Student: The site on this YHS domain protein from Bacteroidota has a loop tyrosine that meets two helices of our minibinder. Here are the sequences.

Target: MKKALFALAFTFASFVSVKAQKQEVFAPNGKALNGYDAVAFFKQAKPVMGADNLSYTYKDVKWLFSTRTNLDAFKADPEHYCPQYGGYCAYGMAEGHKAPTQPETWTVINDKLYFNYNLKVKSMWKKDQPANIVKADKNWPELKDKQ

Starting binder: MESREDAFRRLIERLERLADSGGLSADLYRFAQFVLRRADSDEDDKEELIKDMVEQHRKWRAS

Predicted starting complex, target first:
């Protein structure tokens, strides 16, 4: 404990710092998209809650799925089904900020999944959607590992 | 009688206090400012947004 605790204490502080810096995916309680099935937005065109027994770890978080078919689809090509900007708000990312999202704000455009903070923010984002996407695409590489 | 600008200034000051006390992250505070400045919402809708952002921040920090 004493030597390991000194190392663990410094490692713990470093681990907490690294964990906070590497939150690429919006994952409350360690569940990507708050446990909603990422594939369902593409295939079922609606928010569907995933099941704890149908999960896959990707980008250091747990992704849940509503069916074996959706789980298998994600495992075969996770980058295809991953939301843009890690599932953080697309309107916030256009301005260089990470913000949480709600499943009902989903939009699939050009085979890419986007989310917004809430439906009001979604309406604001859609007002100039192409420009907002260009801005967010430019900002995301520099912010993806930021807390 | 308080003007709309004065009411909005009070909302921003409240956001600043929440951010300073750890009730909002710096990113969420700046996001809130950005949204509140651009929204065509009335003051009740803006107040509801602040309450919601504080709750979402609390949930996210607890995760």
């Amino acid at each position: 404990m004493k030597k390991a605790l000194f190392a663990l204490a410094f490692t713990f502080a470093s681990f907490v710092s690294v964990k906070a810096q590497k939150q690429e995916v919006f994952a409350p309680n360690g569940k990507a998209l708050n446990g909603y099935d990422a594939v369902a937005f593409f295939k079922q065109a609606k928010p569907v809650m995933g099941a704890d027994n149908l999960s896959y770890t990707y980008k250091d978080v747990k992704w849940l799925f509503s069916t074996r078919t959706n789980l298998d689809a994600f495992k075969a090509d996770p980058e295809h089904y991953c939301p843009q900007y890690g599932g953080y708000c697309a309107y916030g990312m256009a301005e260089g900020h990470k913000a949480p999202t709600q499943p009902e704000t989903w939009t699939v455009i050009n085979d890419k999944l986007y989310f917004n903070y809430n439906l009001k923010v979604k309406s604001m984002w859609k007002k100039d959607q192409p420009a907002n996407i260009v801005k967010a695409d430019k900002n995301w590489p520099e912010l993806k590992d930021k807390q | 009688m308080e003007s709309r600008e004065d009411a909005f200034r009070r909302l921003i000051e409240r956001l600043e206090r929440l951010a300073d006390s750890g009730g909002l992250s710096a990113d969420l505070y700046r996001f809130a400012q950005f949204v509140l400045r651009r929204a065509d919402s009335d003051e009740d809708d803006k107040e509801e947004l602040i309450k919601d952002m504080v709750e979402q921040h609390r949930k996210w920090r607890a995760s």

How does the binder sit around that tyrosine?

Tutor: That is the target's Tyr117. The binder's second helix reaches it with Phe31, and the third with Leu49, Asp52, Met53 and Gln56. All structures and binding effects here are predicted by computation, not measured in a laboratory.

Student: Tell me plainly whether L28H is predicted to help or harm binding.

Tutor: It harms. The binder's Leu28, in the second helix, only grazes the target's Ala99 and Pro100, yet with histidine no reliable binding arrangement emerges. A polar ring may suit that nonpolar patch poorly. Leucine stays.

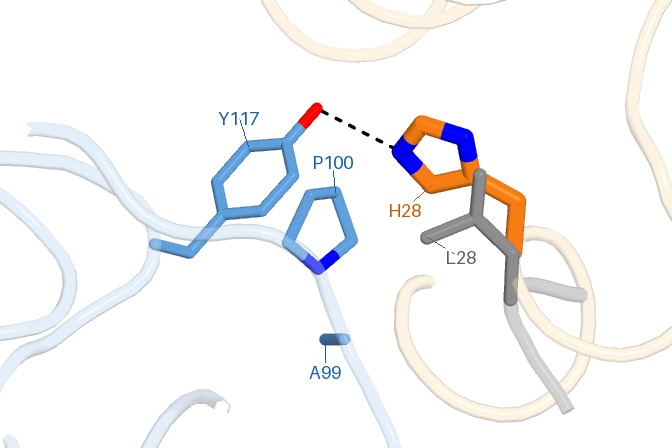
L28H near the target's Ala99, Pro100 and Tyr117, with the old side chain gray, the new one orange and target residues blue. These views use one predicted model apiece and draw its polar contacts as dashes; the discussion ignores those that don't recur across predictions.

Student: Does L49F leave the predicted affinity intact?

Tutor: Predicted affinity actually increases. Leucine and phenylalanine both rest against the target's Tyr117 from the third helix, but an aromatic ring probably offers it a broader surface. The gain comes although the binder's Asp52 loses a backbone hydrogen bond to Tyr117. L49F joins the working design.

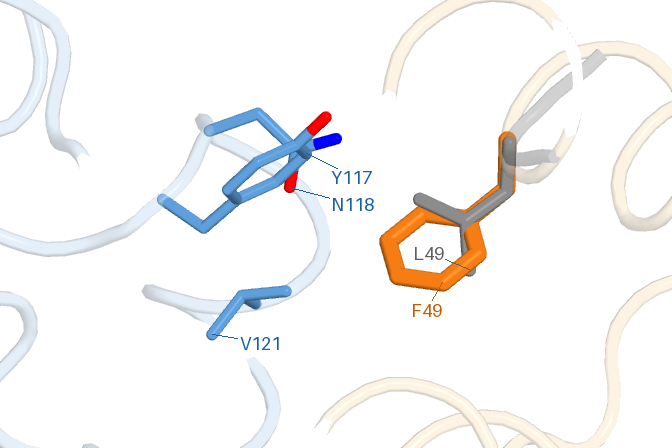
L49F with the target's Tyr117, Asn118 and Val121.

Student: Say we engineer in D27Q. Gain, loss or no real change?

Tutor: No real change is predicted. The binder's Asp27, in the second helix, lies against the target's His97, whereas glutamine hydrogen-bonds to the backbone of the target's Gln147. The binder's Phe49 picks up Val121, but Asp52 and Met53 lose hydrogen bonds to Tyr117. The trades may cancel, and aspartate stays.

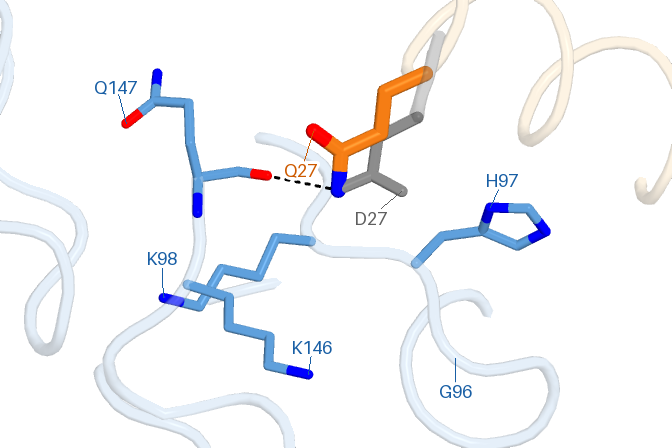
D27Q with the target's His97, Lys98 and Gln147.

Student: Is F49Y an improvement over the working design?

Tutor: No, it's a large predicted step backward. Phenylalanine sits against the target's Tyr117, while tyrosine leaves no trustworthy picture of the complex. Since leucine also fits here, I suspect the added hydroxyl is crowded or lacks a polar partner. Phe49 stays.

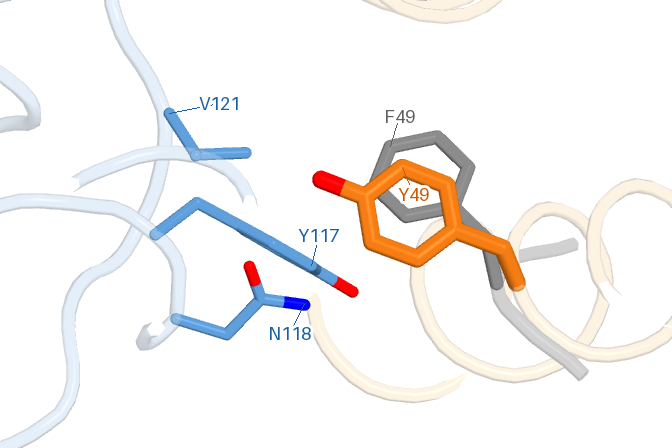
F49Y beside the target's Tyr117, Asn118 and Val121.

Student: What's the binding verdict on R9A?

Tutor: Indifferent, with no real change expected. This position in the binder's first helix makes no lasting target contact as arginine or alanine, so the interface has little to lose. The edit isn't kept.

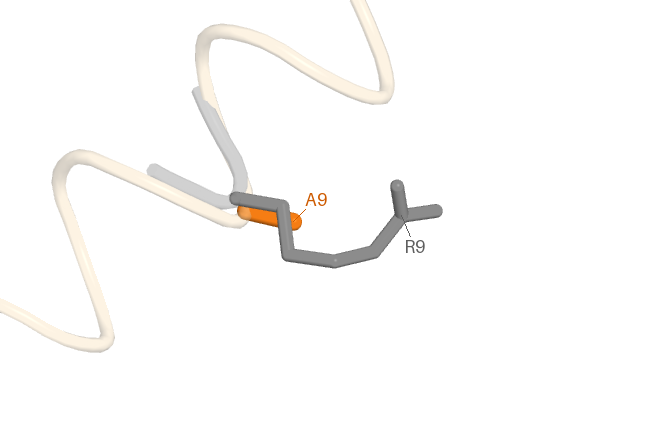
R9A, with no target residue near enough to draw.

Student: Does D52E help or harm?

Tutor: It's predicted to harm. From the binder's third helix, Asp52 hydrogen-bonds to the target's Tyr117. Glutamate only brushes Tyr117 and Asn118, so its extra carbon probably puts the same charge in a poorer place. New contact between the binder's Leu28 and the target's Pro100 doesn't compensate, and aspartate remains.

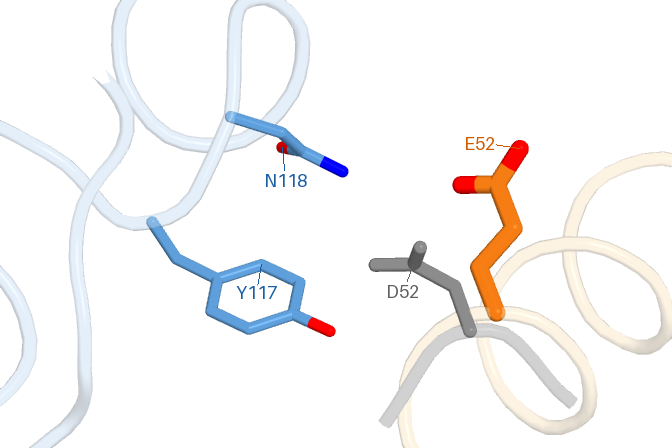
D52E near the target's Tyr117 and Asn118.

Student: Does affinity survive F31W together with F49A?

Tutor: No, predicted affinity drops steeply. The binder's Phe31 nestles among the target's Cys89, Gly92, His97, Ala99, Tyr117 and Val121, and Phe49 covers Tyr117. With both replaced, the binder finds no convincing placement. Tryptophan may overfill the pocket and alanine may leave a gap, but we can't divide the blame. Both edits are dropped.

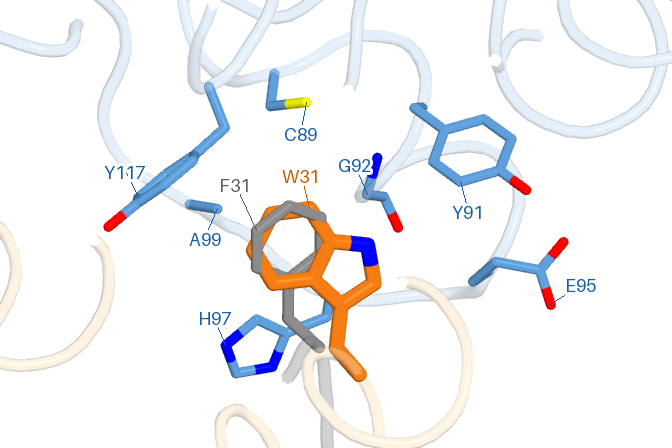
F31W among the target's Cys89, Gly92, His97, Ala99 and Tyr117.

Student: Suppose we put in V35K. Gain, loss or neither?

Tutor: A large predicted loss. The binder's Val35, in the second helix, fits against the target's Tyr91, Val121 and Met124, and lysine gives no dependable complex. Burying a long, charged side chain on that greasy surface is probably costly. Valine stays.

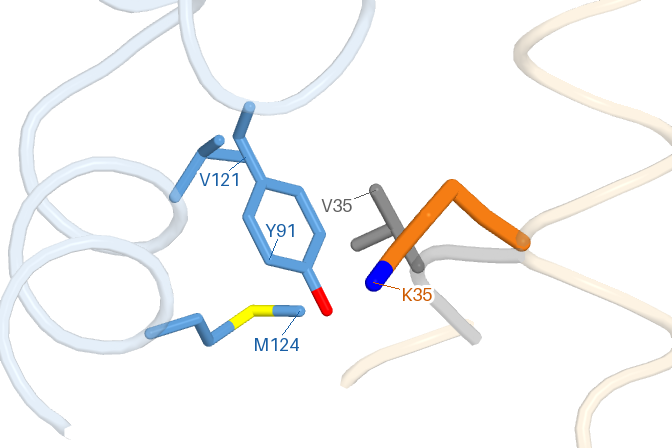
V35K facing the target's Tyr91, Val121 and Met124.

Student: Is S63W an improvement?

Tutor: No, it's predicted to be on par. Ser63, the binder's last residue, touches the target's Pro28 and Asn29. Tryptophan keeps both and adds the target's Ala27, but extra contact at a probably mobile chain end seems to buy little. Serine stays.

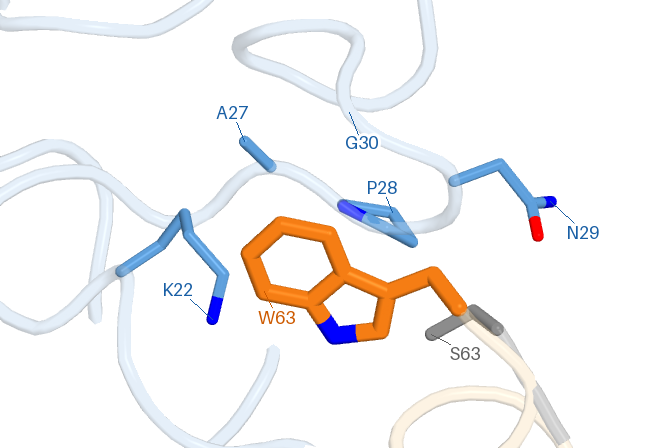
S63W along the target's Ala27, Pro28 and Asn29.

Student: What's the verdict on F34M with V35R?

Tutor: Strongly unfavorable, with much weaker binding expected. In the second helix, the binder's Phe34 leans on the target's Tyr91 and Glu95, next to Val35 on its nonpolar patch. The variant has no credible bound arrangement. Arginine may repeat lysine's problem, though this round can't separate the edits. Neither is kept.

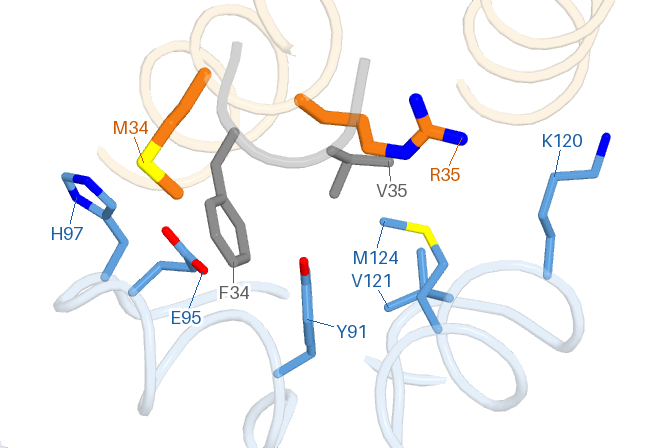
V35R and F34M near the target's Tyr91, Glu95, Val121 and Met124.

Student: Plainly, does F31D help or harm?

Tutor: It harms badly in the prediction. The binder's ring leaves the pocket between the target's Gly92, His97 and Tyr117, and the placement becomes unreliable. Aspartate likely fills too little space while bringing charge into a largely nonpolar hollow. Phe31 stays.

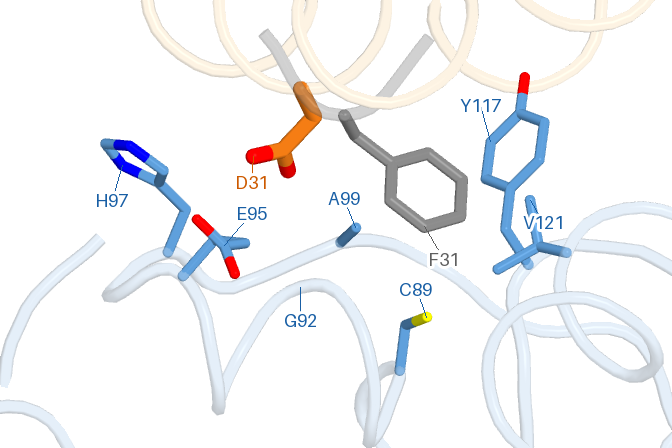
F31D with the target's Cys89, Gly92, His97, Tyr117 and Val121.

Student: Does S63M leave affinity intact?

Tutor: No, predicted affinity drops. Methionine at the binder's tail touches the target's Pro28 and Asn29, just as serine does. The contacts don't explain the loss, and size alone can't, since tryptophan is tolerated. We keep serine.

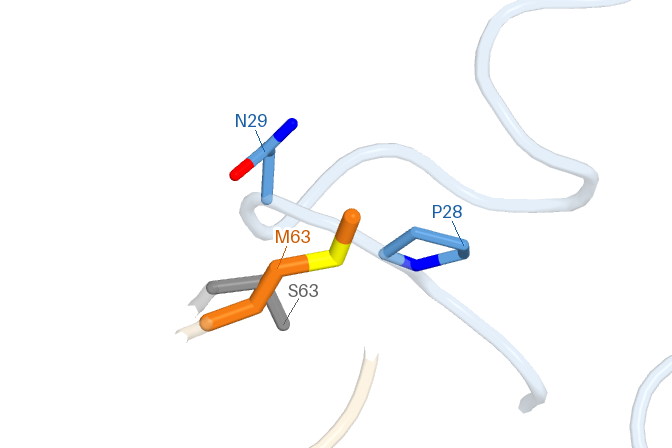
S63M beside the target's Pro28 and Asn29.

Student: Say we make F31I. Gain, loss or no change?

Tutor: A large loss is predicted. Isoleucine still touches the target's Gly92, His97 and Ala99, but misses Cys89, Tyr117 and Val121. Gains elsewhere, including a hydrogen bond from the binder's Gln56 to the target's Gln102, don't rescue it. Being hydrophobic is apparently not enough, and the pocket seems to need the ring's reach and flat shape. Phe31 remains.

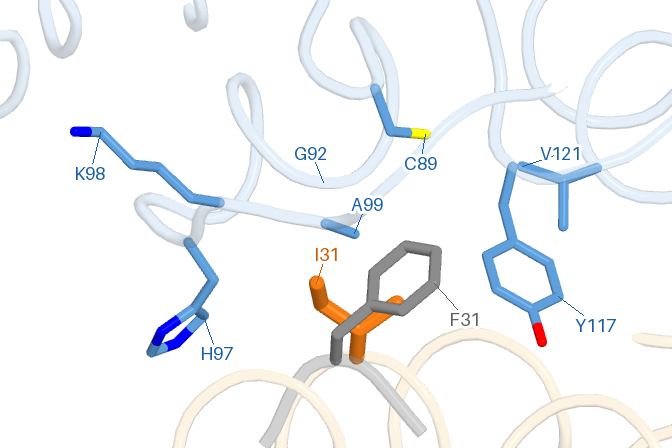
F31I among the target's Cys89, Gly92, His97, Ala99, Tyr117 and Val121.

Student: Is G22E an improvement over the working design?

Tutor: Yes, a predicted improvement. Neither residue makes lasting target contact from this spot in the first helix, so the effect is probably indirect, perhaps through the binder's shape. Its Asp40 gains a salt bridge to the target's Lys127 and its Trp60 reaches Tyr117. Meanwhile its Leu28 leaves Ala99, and Asp52 and Met53 lose hydrogen bonds to Tyr117. G22E is carried forward.

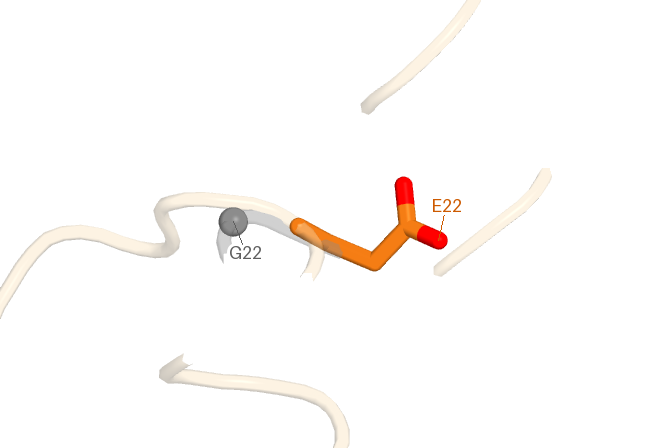
G22E, with the old binder laid onto the new pose and no target residue close enough to draw.

Student: What's the verdict on R38S with Q56E?

Tutor: Indifferent, with no real change predicted. The binder's Arg38, in the second helix, only skims the target's Tyr91, Glu95 and Met124, and serine skims just Tyr91 and Met124. In the third helix, glutamine and glutamate both lie loosely by the target's Gln102 and Tyr117. Such light contacts may matter little, although the binder also loses Trp60's contact with Tyr117 and Ser63's hydrogen bond to Asn29. Neither edit is kept.

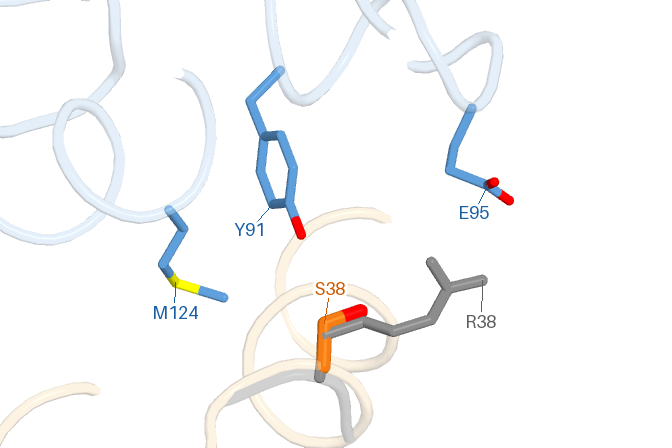
R38S near the target's Tyr91, Glu95 and Met124.

Student: Do A32M and F34M together help or harm?

Tutor: They're predicted to help. In the binder's second helix, Ala32 has no steady partner, while methionine reaches the target's Tyr117. Met34 keeps phenylalanine's contacts with Tyr91 and Glu95 and adds His97. The binder's Asp27 gains a hydrogen bond to the target's Lys98 backbone and Arg38 gains one to Tyr91, though the Asp40 salt bridge and some packing go. Flexible side chains may follow this surface better, but neither edit can take sole credit. Both enter the working design.

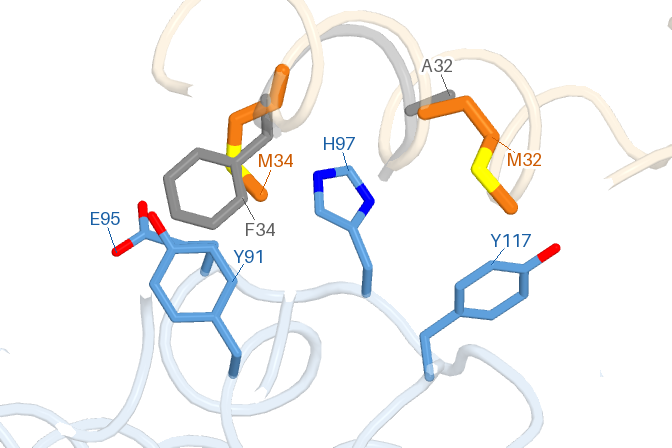
F34M and A32M with the target's Tyr91, Glu95, His97 and Tyr117.

Student: Does D27A leave affinity intact?

Tutor: No, predicted affinity falls sharply. The binder's Asp27 now lies against the target's His97 and hydrogen-bonds both to it and to the Lys98 backbone. Alanine's side chain can't make those bonds, and no reliable complex emerges. Glutamine's earlier tolerance suggests that a polar group is what counts, though the surrounding design has changed. Aspartate stays.

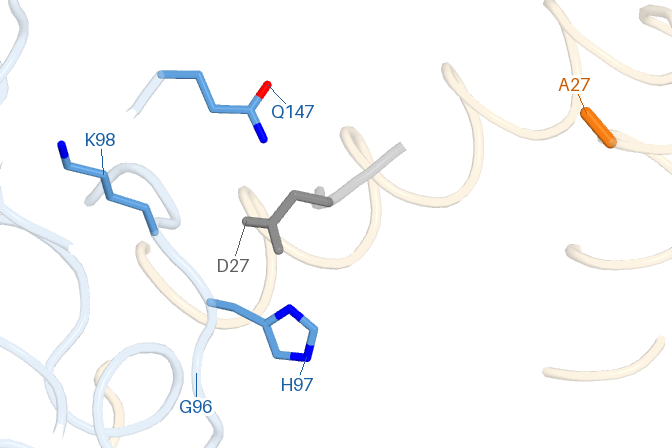
D27A near the target's His97 and Lys98, with the variant laid onto the earlier design's pose.

Student: Say we combine E16K with D27A. Gain, loss or no change?

Tutor: A predicted loss, though smaller than with D27A alone. Position 16, in the binder's first helix, stays clear of the target either way. Ala27 only grazes the target's His97, without the hydrogen bonds, and the binder's Leu28, Met34 and His57 lose their packing against Ala99, His97 and Tyr117 respectively. The contacts don't explain why the loss is milder. Neither edit is kept.

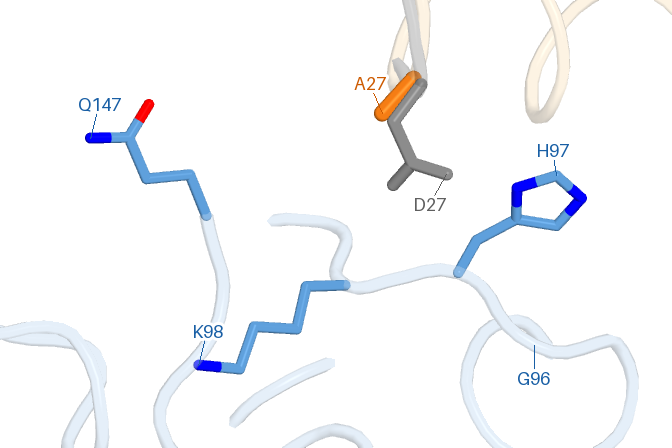
D27A beside the target's Gly96, His97, Lys98 and Gln147.

Student: So which design comes out best?

Tutor: The one carrying L49F, G22E, A32M and F34M. It is predicted to bind far better than the start, and its interface is modelled with confidence.

Final binder: MESREDAFRRLIERLERLADSEGLSADLYRFMQMVLRRADSDEDDKEEFIKDMVEQHRKWRAS

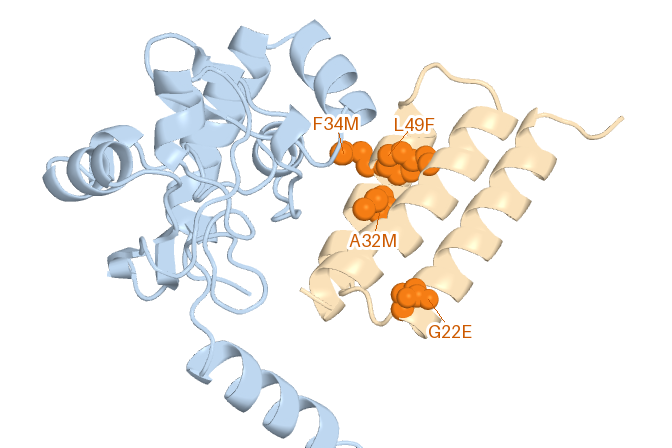
The final complex, with the target pale blue, the binder pale orange and side chains that differ from the start as orange spheres.

Student: What does this target want from a binder?

Tutor: The predictions favor a nonpolar core with well-placed polar groups at its rim. On the binder, that means phenylalanine at 31 to span the pocket between the target's Cys89, His97 and Tyr117, valine at 35 against Val121 and Met124, and leucine at 28 over Ala99 and Pro100. They favor covering the target's Tyr117 with Phe49, and methionines at 32 and 34 as a pair. At the rim, they favor a hydrogen-bonding residue such as Asp27 by the target's His97 and Lys98, and aspartate over glutamate at 52. The binder's Trp60 also makes broad contact, though no edit tests it, and Glu22 seems to help from outside the interface.

They argue against charge at binder positions 31 and 35, isoleucine at 31, tyrosine at 49, histidine at 28 and alanine at 27. Larger side chains at the tail bring no predicted gain.